Engineer: The target is the HTH-type transcriptional regulator and antitoxin HigA from Bacteroidota: MRHINSEKEYNALVNRVNELLEVVSDTNWDTSPEAVELDILSSLIEEYESKQYPIELPSLPDIIKFRMEEMKLNQVQVAELLNVSPSRISEYISGKTEPTLKIGRALCEKLGISPSIILGVTPSNLYRQVV

The starting antibody Fv is: VH: QVQLVQSGAEVKKPGASVKVSCKASGYYFTLYNINWMRQAPGQGLEWMGWINPNNGDTKYADKFQGRVTFTLDTSISTAYMELSRLRSDDTAVYYCARQRFSSRYFGYWGQGTLVTVSS VL: DVVMTQSPLSLPVTLGQPASISCRSSQSLLGGKGNNYLHWYLQKPGQSPQLLIYKASNRASGVPDRFSGSGSGTDFTLKISRVEAEDVGVYYCMQSFQEPPTFGQGTKLEIK

Structure prediction before any mutation:
């Protein structure tokens, strides 16, 4: 059985997995022919997904917008939380201006944005590099 | 580039509710169940249940039945966990995880969301 | 519910030495196609759990080959051939054969 080597092949197998998910249930998930096929295809898909990239961090502007939507906050309310002007928030979410470390800490504390996203650094790679 | 990004830490009073989000990216959201686990400070992992984004089915652990609700917004590839009537012993880090359908292990986890319940 | 029992719960290890963690289930985890639905996770300090071993003996992608899993039915073992500083954390076994999925209590691995 060959590995998935293209996005076109990946999408074809994803479509097949979606079909199998309609017939696989809690009562047959281990033993049916469909469950066996699903297991094989899922392994191929996951292998492709793991090779495709290290985790790519979402951009800080996108995560700020996402958190604002989740918390139902407008830019004025976020500006109050971060103790900055509303025009400053607009610059952060457009990507025009990068926040300082002080504002980055406030984003972490007030909007719950992970330090990794704020700093643009993948934590697992950092530990492997120290040795 | 499979990734699950959870909403930020919450501080709640007893009796309130909390809703934690889990935004998925890097895969077709409807292919895999999203499971929820929690971990009280200094304790082990506790399974809370799953939601199937393909059909909306849910399963809740008996301990949480009647207090927890899982929902979805498939248009933004996001799962939600809402826990109501919070008590101080609900203080924990809450995790979402993508479950592999055929073997049911959790290959990818969110970063965790600390929920603190204090008077 | 299937009860998962880990041993030891605390595991101090000298750097470079082998380590072994036992996991026992109250019911067999061996499925009809011969798969053992027992998985191992590592939770490093301050991080979420990460998959190490799936279906008793298969290493997850990116997991070093010093990690190995073995066992069948009710008795399973995770082995680290040579412990490194980055291996510090809490190791959990988990069964996925019966709902609800259940975890062991965890084994805290520390460098002595």
């Amino acid at each position: 059985m060959r590995h998935i080597n293209s996005e076109k092949e990946y999408n074809a197998l994803v479509n097949r997995v979606n079909e199998l998910l309609e017939v696989v249930s809690d009562t047959n998930w281990d033993t049916s022919p469909e469950a066996v096929e699903l297991d094989i295809l899922s392994s191929l898909i996951e292998e492709y997904e793991s090779k495709q990239y290290p985790i790519e961090l979402p951009s800080l502007p996108d995560i700020i917008k996402f958190r604002m939507e989740e918390m139902k906050l407008n830019q004025v309310q976020v500006a109050e939380l971060l103790n900055v002007s509303p025009s400053r928030i607009s610059e952060y979410i457009s990507g025009k201006t990068e926040p300082t470390l002080k504002i980055g800490r406030a984003l972490c504390e007030k909007l719950g944005i992970s330090p990794s996203i704020i700093l643009g650094v993948t934590p697992s790679n950092l530990y492997r590099q120290v040795v | 580039q499979v990734q699950l990004v959870q909403s930020g830490a919450e501080v709640k009073k007893p009796g309130a509710s909390v809703k934690v989000s889990c935004k998925a990216s890097g895969y077709y959201f409807t292919l895999y169940n999203i499971n929820w686990m929690r971990q009280a400070p200094g304790q082990g992992l506790e399974w809370m249940g799953w939601i199937n984004p393909n059909n909306g089915d849910t399963k809740y652990a008996d301990k949480f039945q009647g207090r927890v609700t899982f929902t979805l917004d498939t248009s933004i590839s996001t799962a939600y966990m809402e826990l109501s009537r919070l008590r101080s012993d609900d203080t924990a880090v809450y995790y979402c995880a993508r479950q592999r359908f055929s073997s049911r292990y959790f290959g990818y986890w969110g970063q965790g969301t600390l929920v603190t319940v204090s008077s | 519910d299937v009860v998962m029992t880990q041993s030891p719960l605390s595991l101090p290890v000298t750097l470079g030495q082998p380590a072994s963690i036992s996991c026992r289930s109250s019911q067999s985890l061996l499925g009809g196609k011969g798969n053992n639905y027992l998985h191992w996770y590592l939770q490093k300090p301050g991080q979420s759990p990460q998959l190490l071993i799936y279906k008793a003996s298969n290493r997850a992608s990116g997991v070093p080959d010093r990690f190995s899993g073995s066992g069948s039915g009710t008795d399973f073992t995770l082995k680290i051939s040579r412990v490194e500083a980055e291996d510090v954390g809490v190791y959990y076994c988990m069964q996925s054969f019966q709902e609800p999925p259940t975890f062991g209590q965890g084994t805290k691995l520390e460098i002595k």

Analyst: None of these binders has been made or assayed, so all structures and binding effects are predictions.

Engineer: Numbering each chain sequentially, with H: for heavy, L: for light and no prefix for the target, round one is N to K at position H:54. What happens?

Analyst: The starting design has no reliable pose, so the asparagine's contacts are unknown. Predicted binding is stronger, and this becomes the parent. The lysine, in CDR-H2, hydrogen-bonds to the backbone of N18 and forms a salt bridge with E22. Its reach and charge probably help it engage this helix.

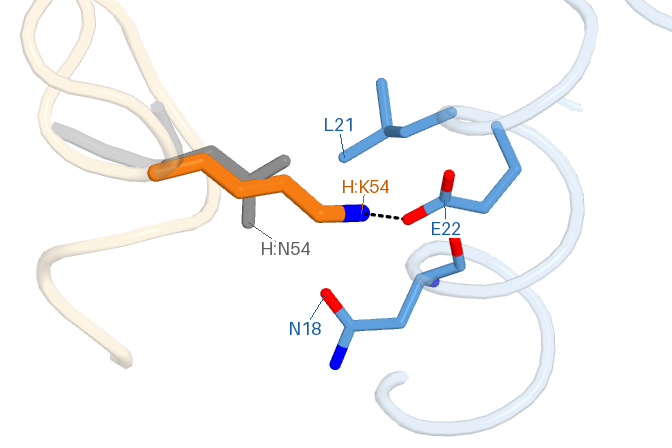
N to K at position H:54 near N18, L21 and E22, with the old side chain gray, the new one orange and target residues blue. In every panel, a dashed line is a polar contact in that particular model; the text counts only contacts that most of the models share.

Engineer: What about S to V at position H:103?

Analyst: This CDR-H3 serine only grazes D39. Valine weakens predicted binding, so the parent stays. No dependable pose emerges, but a branched, nonpolar group may sit poorly beside that carboxylate.

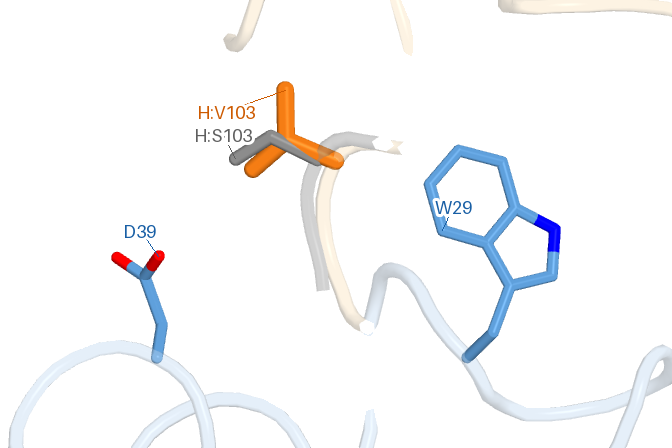
S to V at position H:103, overlaid on the parent's pose near W29 and D39.

Engineer: The next round combines R to D at position H:100, K to N at L:33 and Y to I at L:37.

Analyst: H:R100 forms salt bridges with D39 and E46, hydrogen-bonds to S43 and the D39 backbone, and rests against S42 and E46. In CDR-L1, L:K33 touches T31, while L:Y37 contacts W29 and D30, hydrogen-bonding to the latter. Together the replacements give stronger predicted binding, and all three carry forward.

The pose shifts. H:D100 hydrogen-bonds to S42, L:N33 lies against D30 with a backbone-to-backbone bond, and L:I37 meets W29. Elsewhere, hydrogen bonds appear from H:Y108 to E46 and L:N35 to D39, while H:S102 leaves D39. A better overall fit may outweigh the lost salt bridges, though no single replacement can take the credit.

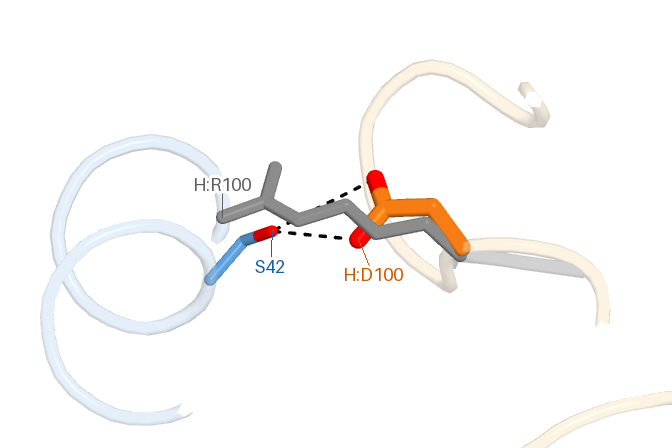
R to D at position H:100, beside target S42.

Engineer: And R to A at position H:104, Y to D at H:105 and F to M at L:97?

Analyst: H:R104 and L:F97 both lean on W29, and H:Y105 skims S42. Predicted binding is far weaker, and the set is dropped. There is no trustworthy pose to inspect. Disturbing the packing around W29 could be responsible, as could adding negative charge near an acidic surface.

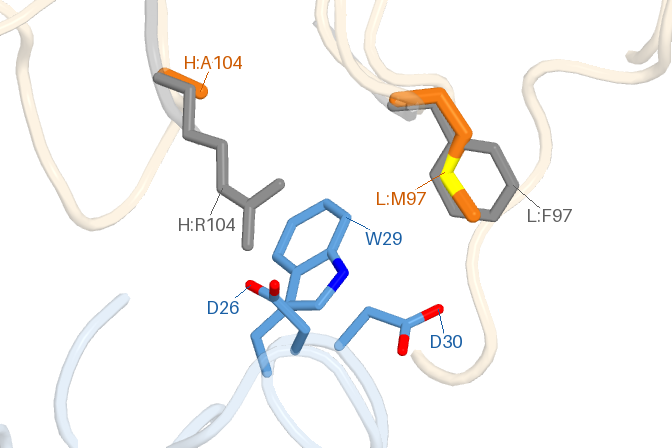
F to M at position L:97 and R to A at H:104, overlaid on the parent's pose near D26, W29 and D30.

Engineer: What does I to Y at position L:37 do alone?

Analyst: The isoleucine contacts W29. With tyrosine back, predicted binding is about the same, and the parent keeps isoleucine. The ring touches W29 and D30 in a shifted pose, where L:N33 and L:F97 gain contacts with D30 but L:N35 loses its bond to D39. These may cancel out, and the earlier gain probably owes little to this position.

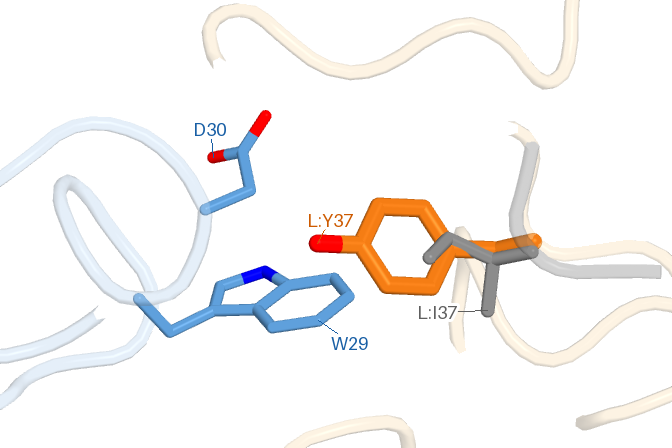
I to Y at position L:37, beside W29 and D30.

Engineer: How does G to S at position L:32 fare?

Analyst: The glycine's backbone hydrogen-bonds to D30. Predicted binding hardly moves, so glycine stays. Serine keeps that bond and adds others to D30's backbone and side chain, which perhaps only replace bonds to water.

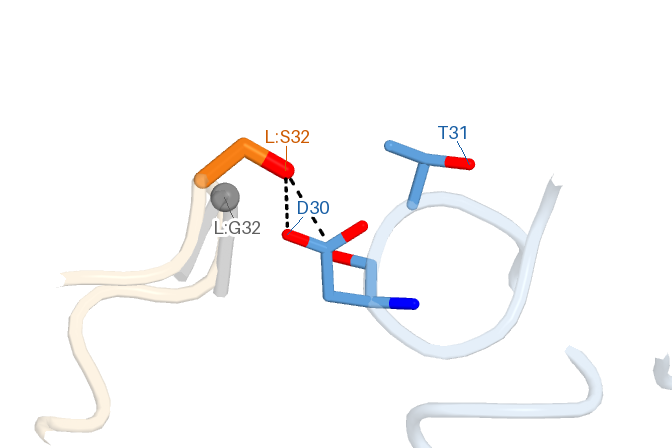
G to S at position L:32, near D30 and T31.

Engineer: Next come Y to R at position H:32, F to I at H:101 and S to G at H:102.

Analyst: H:Y32 brushes I45 and E49, H:F101 nestles against V17, L21, L38 and S42, and H:S102 touches L38. The variant has far weaker predicted binding and is set aside. Its pose is too uncertain to read. Losing the ring may leave a hydrophobic patch underfilled, and glycine may loosen the loop, but this round cannot separate the causes.

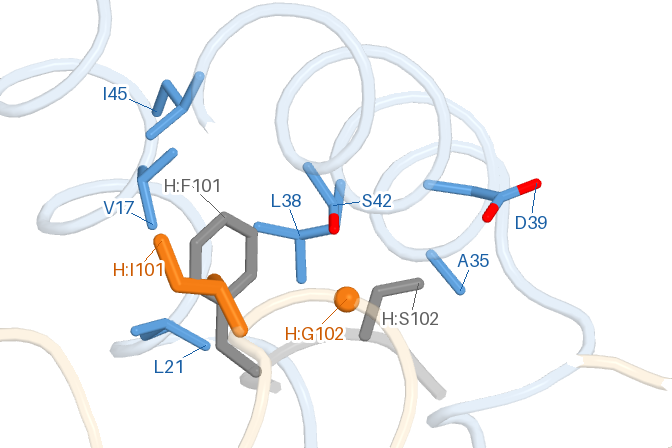
F to I at position H:101 and S to G at H:102, overlaid on the parent's pose near V17, L21, L38 and S42.

Engineer: What follows from R to N at position H:98?

Analyst: The arginine makes salt bridges with E46 and E49. Without it, predicted binding is much weaker, so it stays. Asparagine finds no lasting contact, the pose moves, H:V2 leaves E49, and H:K54 loses N18 and E22. A long, positive side chain seems to anchor the antibody at these glutamates.

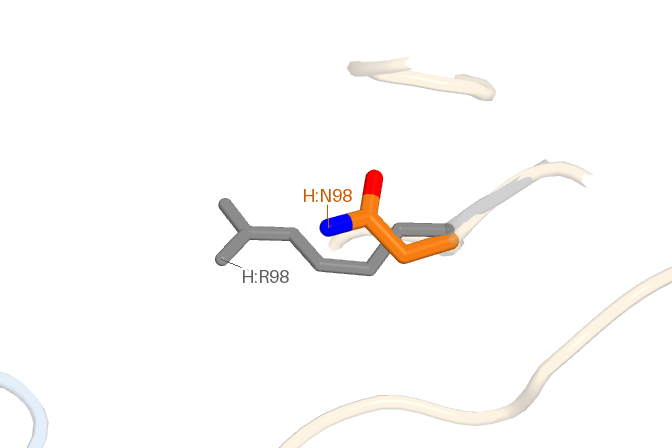
R to N at position H:98, with no target residue close enough to be drawn.

Engineer: And Y to F at position H:28?

Analyst: This CDR-H1 tyrosine lies against Y10 and V14 and hydrogen-bonds to N11. Predicted binding is essentially unchanged, and the parent stands. Phenylalanine retains both packing contacts in a shifted pose, suggesting that the hydroxyl adds little.

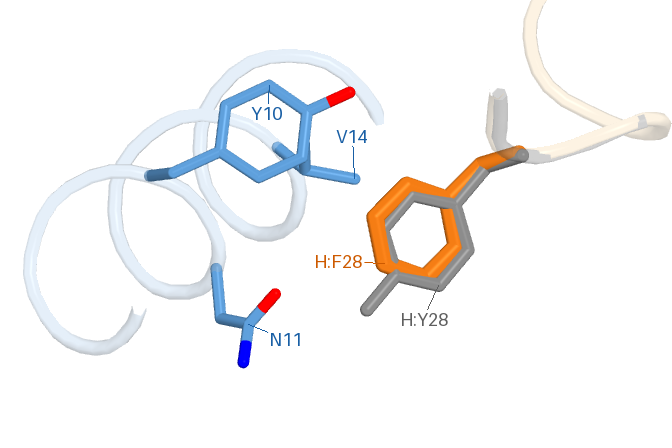
Y to F at position H:28, beside Y10, N11 and V14.

Engineer: In the same loop, what about L to Y at position H:31?

Analyst: Leucine sits against V14 and V17. Predicted binding comes out weaker with tyrosine, which is not kept. It touches V14 and N18 but gives up V17, so it may be too bulky for this spot. H:K54 gains a bond to N18, but L:E99 comes close to target D26, where like charges may repel.

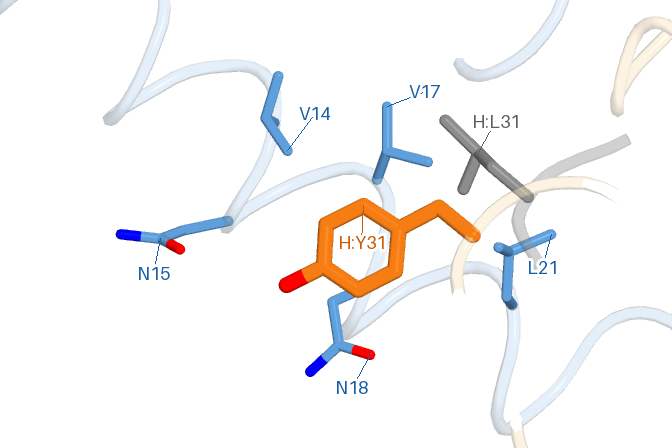
L to Y at position H:31, near V14, V17 and N18.

Engineer: What does Y to N at position H:32 change?

Analyst: The tyrosine makes only glancing contact with I45 and E49. Predicted binding stays about level, and the replacement is not adopted. Asparagine has no consistent partner, while H:K54 trades its E22 salt bridge and N18 backbone bond for a bond to N18's side chain. Neither the ring nor that bridge appears essential.

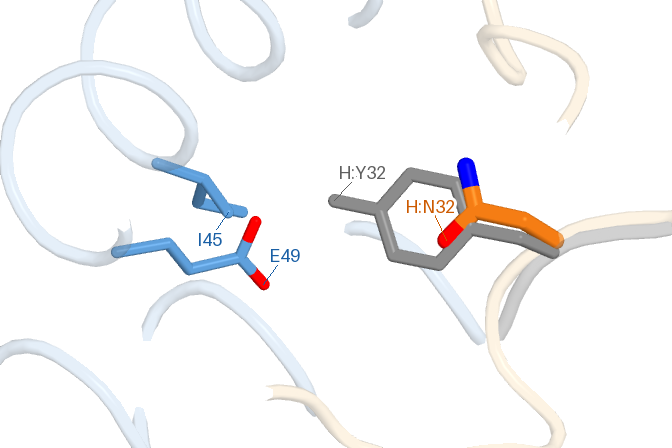
Y to N at position H:32, near I45 and E49.

Engineer: Suppose F to I at position H:101 comes by itself.

Analyst: The ring spans V17, L21, L38 and S42. Isoleucine makes predicted binding weaker, so phenylalanine remains. The smaller side chain misses L21, and the bonds from H:D100 to S42 and L:N35 to D39 disappear, although H:Y32 engages E49 and H:S102 reaches D39. The ring probably bridges the two helices better. The loss is milder than with the triple replacement, so the other changes likely contribute there.

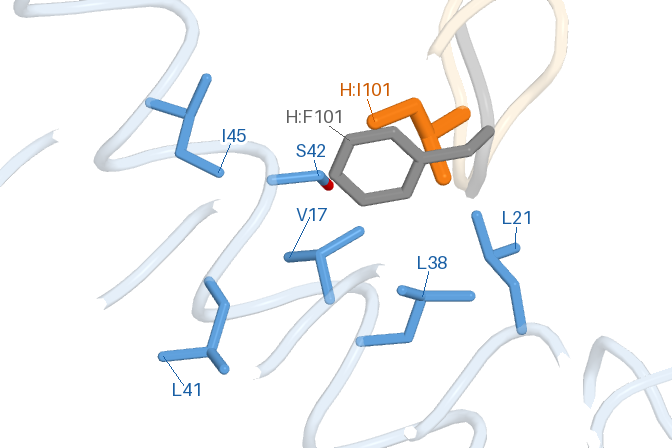
F to I at position H:101, among V17, L21, L38 and S42.

Engineer: And next door, S to I at position H:102?

Analyst: The serine touches just L38. Predicted binding is stronger, making this the new parent. Isoleucine contacts A35, L38 and D39, plausibly covering more of the helix with its larger nonpolar surface. H:S103 gains a hydrogen bond to D39, and L:G32 a backbone-to-backbone bond with D30. H:K54 again swaps E22 and the N18 backbone for N18's side chain.

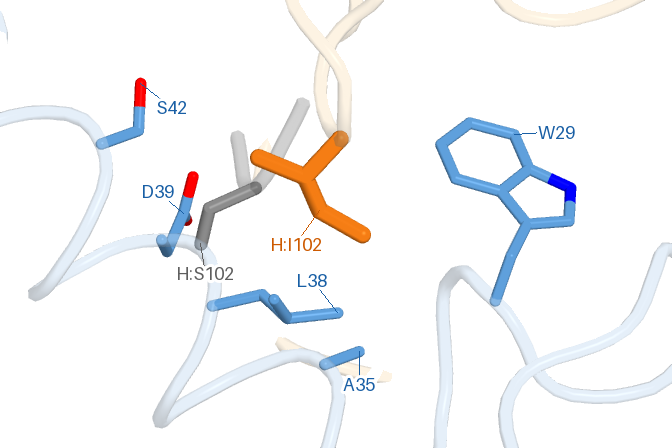
S to I at position H:102, near A35, L38 and D39.

Engineer: What about G to A at position L:31, N to R at L:33 and F to L at L:97?

Analyst: L:G31 grazes D30. L:N33 now rests against D30, T31 and V36 and hydrogen-bonds to the backbones of D30 and S32, while L:F97 covers W29 and D30. This combination leaves predicted binding far weaker, and the parent is retained.

In the shifted pose, L:A31 touches D30 and L:L97 keeps only W29. L:R33 gains salt bridges with D30 and D39 but loses T31 and S32. The backbone-to-backbone bonds from L:32 and L:33 to D30 vanish, as does the bond from H:S103 to D39. The new charge pairs apparently cannot make up for the disturbed fit, though no one replacement can be blamed.

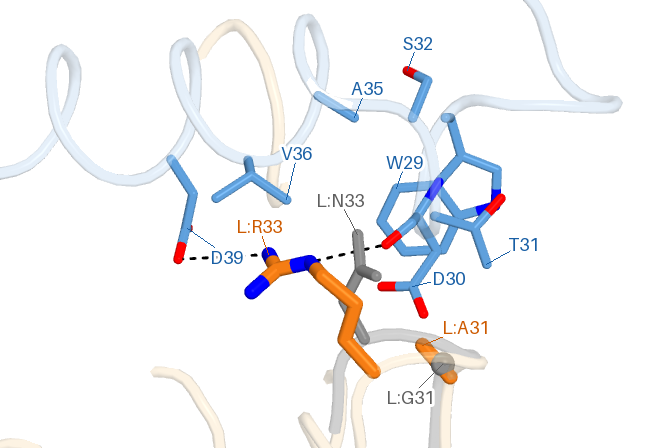
N to R at position L:33 and G to A at L:31, near D30, T31, S32, V36 and D39.

Engineer: Which design ranks highest overall?

Analyst: The one carrying H:K54, H:D100, H:I102, L:N33 and L:I37: VH: QVQLVQSGAEVKKPGASVKVSCKASGYYFTLYNINWMRQAPGQGLEWMGWINPKNGDTKYADKFQGRVTFTLDTSISTAYMELSRLRSDDTAVYYCARQDFISRYFGYWGQGTLVTVSS VL: DVVMTQSPLSLPVTLGQPASISCRSSQSLLGGNGNNILHWYLQKPGQSPQLLIYKASNRASGVPDRFSGSGSGTDFTLKISRVEAEDVGVYYCMQSFQEPPTFGQGTKLEIK

Its predicted binding is far stronger than the starting design's, with moderate confidence in the modelled interface.

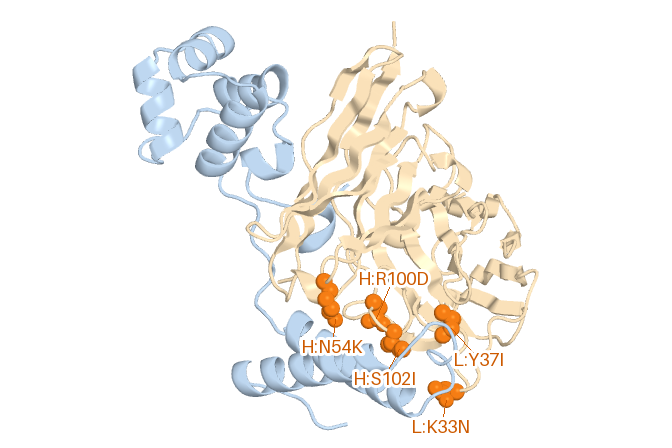
The whole final complex, with the target pale blue, the binder pale orange and side chains that differ from the start as orange spheres.

Engineer: So what does this target want from a binder?

Analyst: The predictions favor a hydrophobic center against its helices: an aromatic ring at H:101, isoleucine over serine at H:102, and leucine over tyrosine at H:31. They also favor arginine at H:98, facing E46 and E49. A small polar residue seems to suit H:103 beside D39, and lysine suits H:54 near N18.

Evidence from combined replacements is less direct, but supports aspartate at H:100, backbone pairing between CDR-L1 and D30, and large side chains at H:104 and L:97 around W29. Positions H:28, H:32, L:32 and L:37 tolerate the alternatives tried singly.

The predictions argue against shrinking H:F101 or removing H:R98, and against assuming that extra hydrogen bonds or salt bridges will help. Even on this acidic surface, positive charge appears useful only where it preserves the surrounding fit.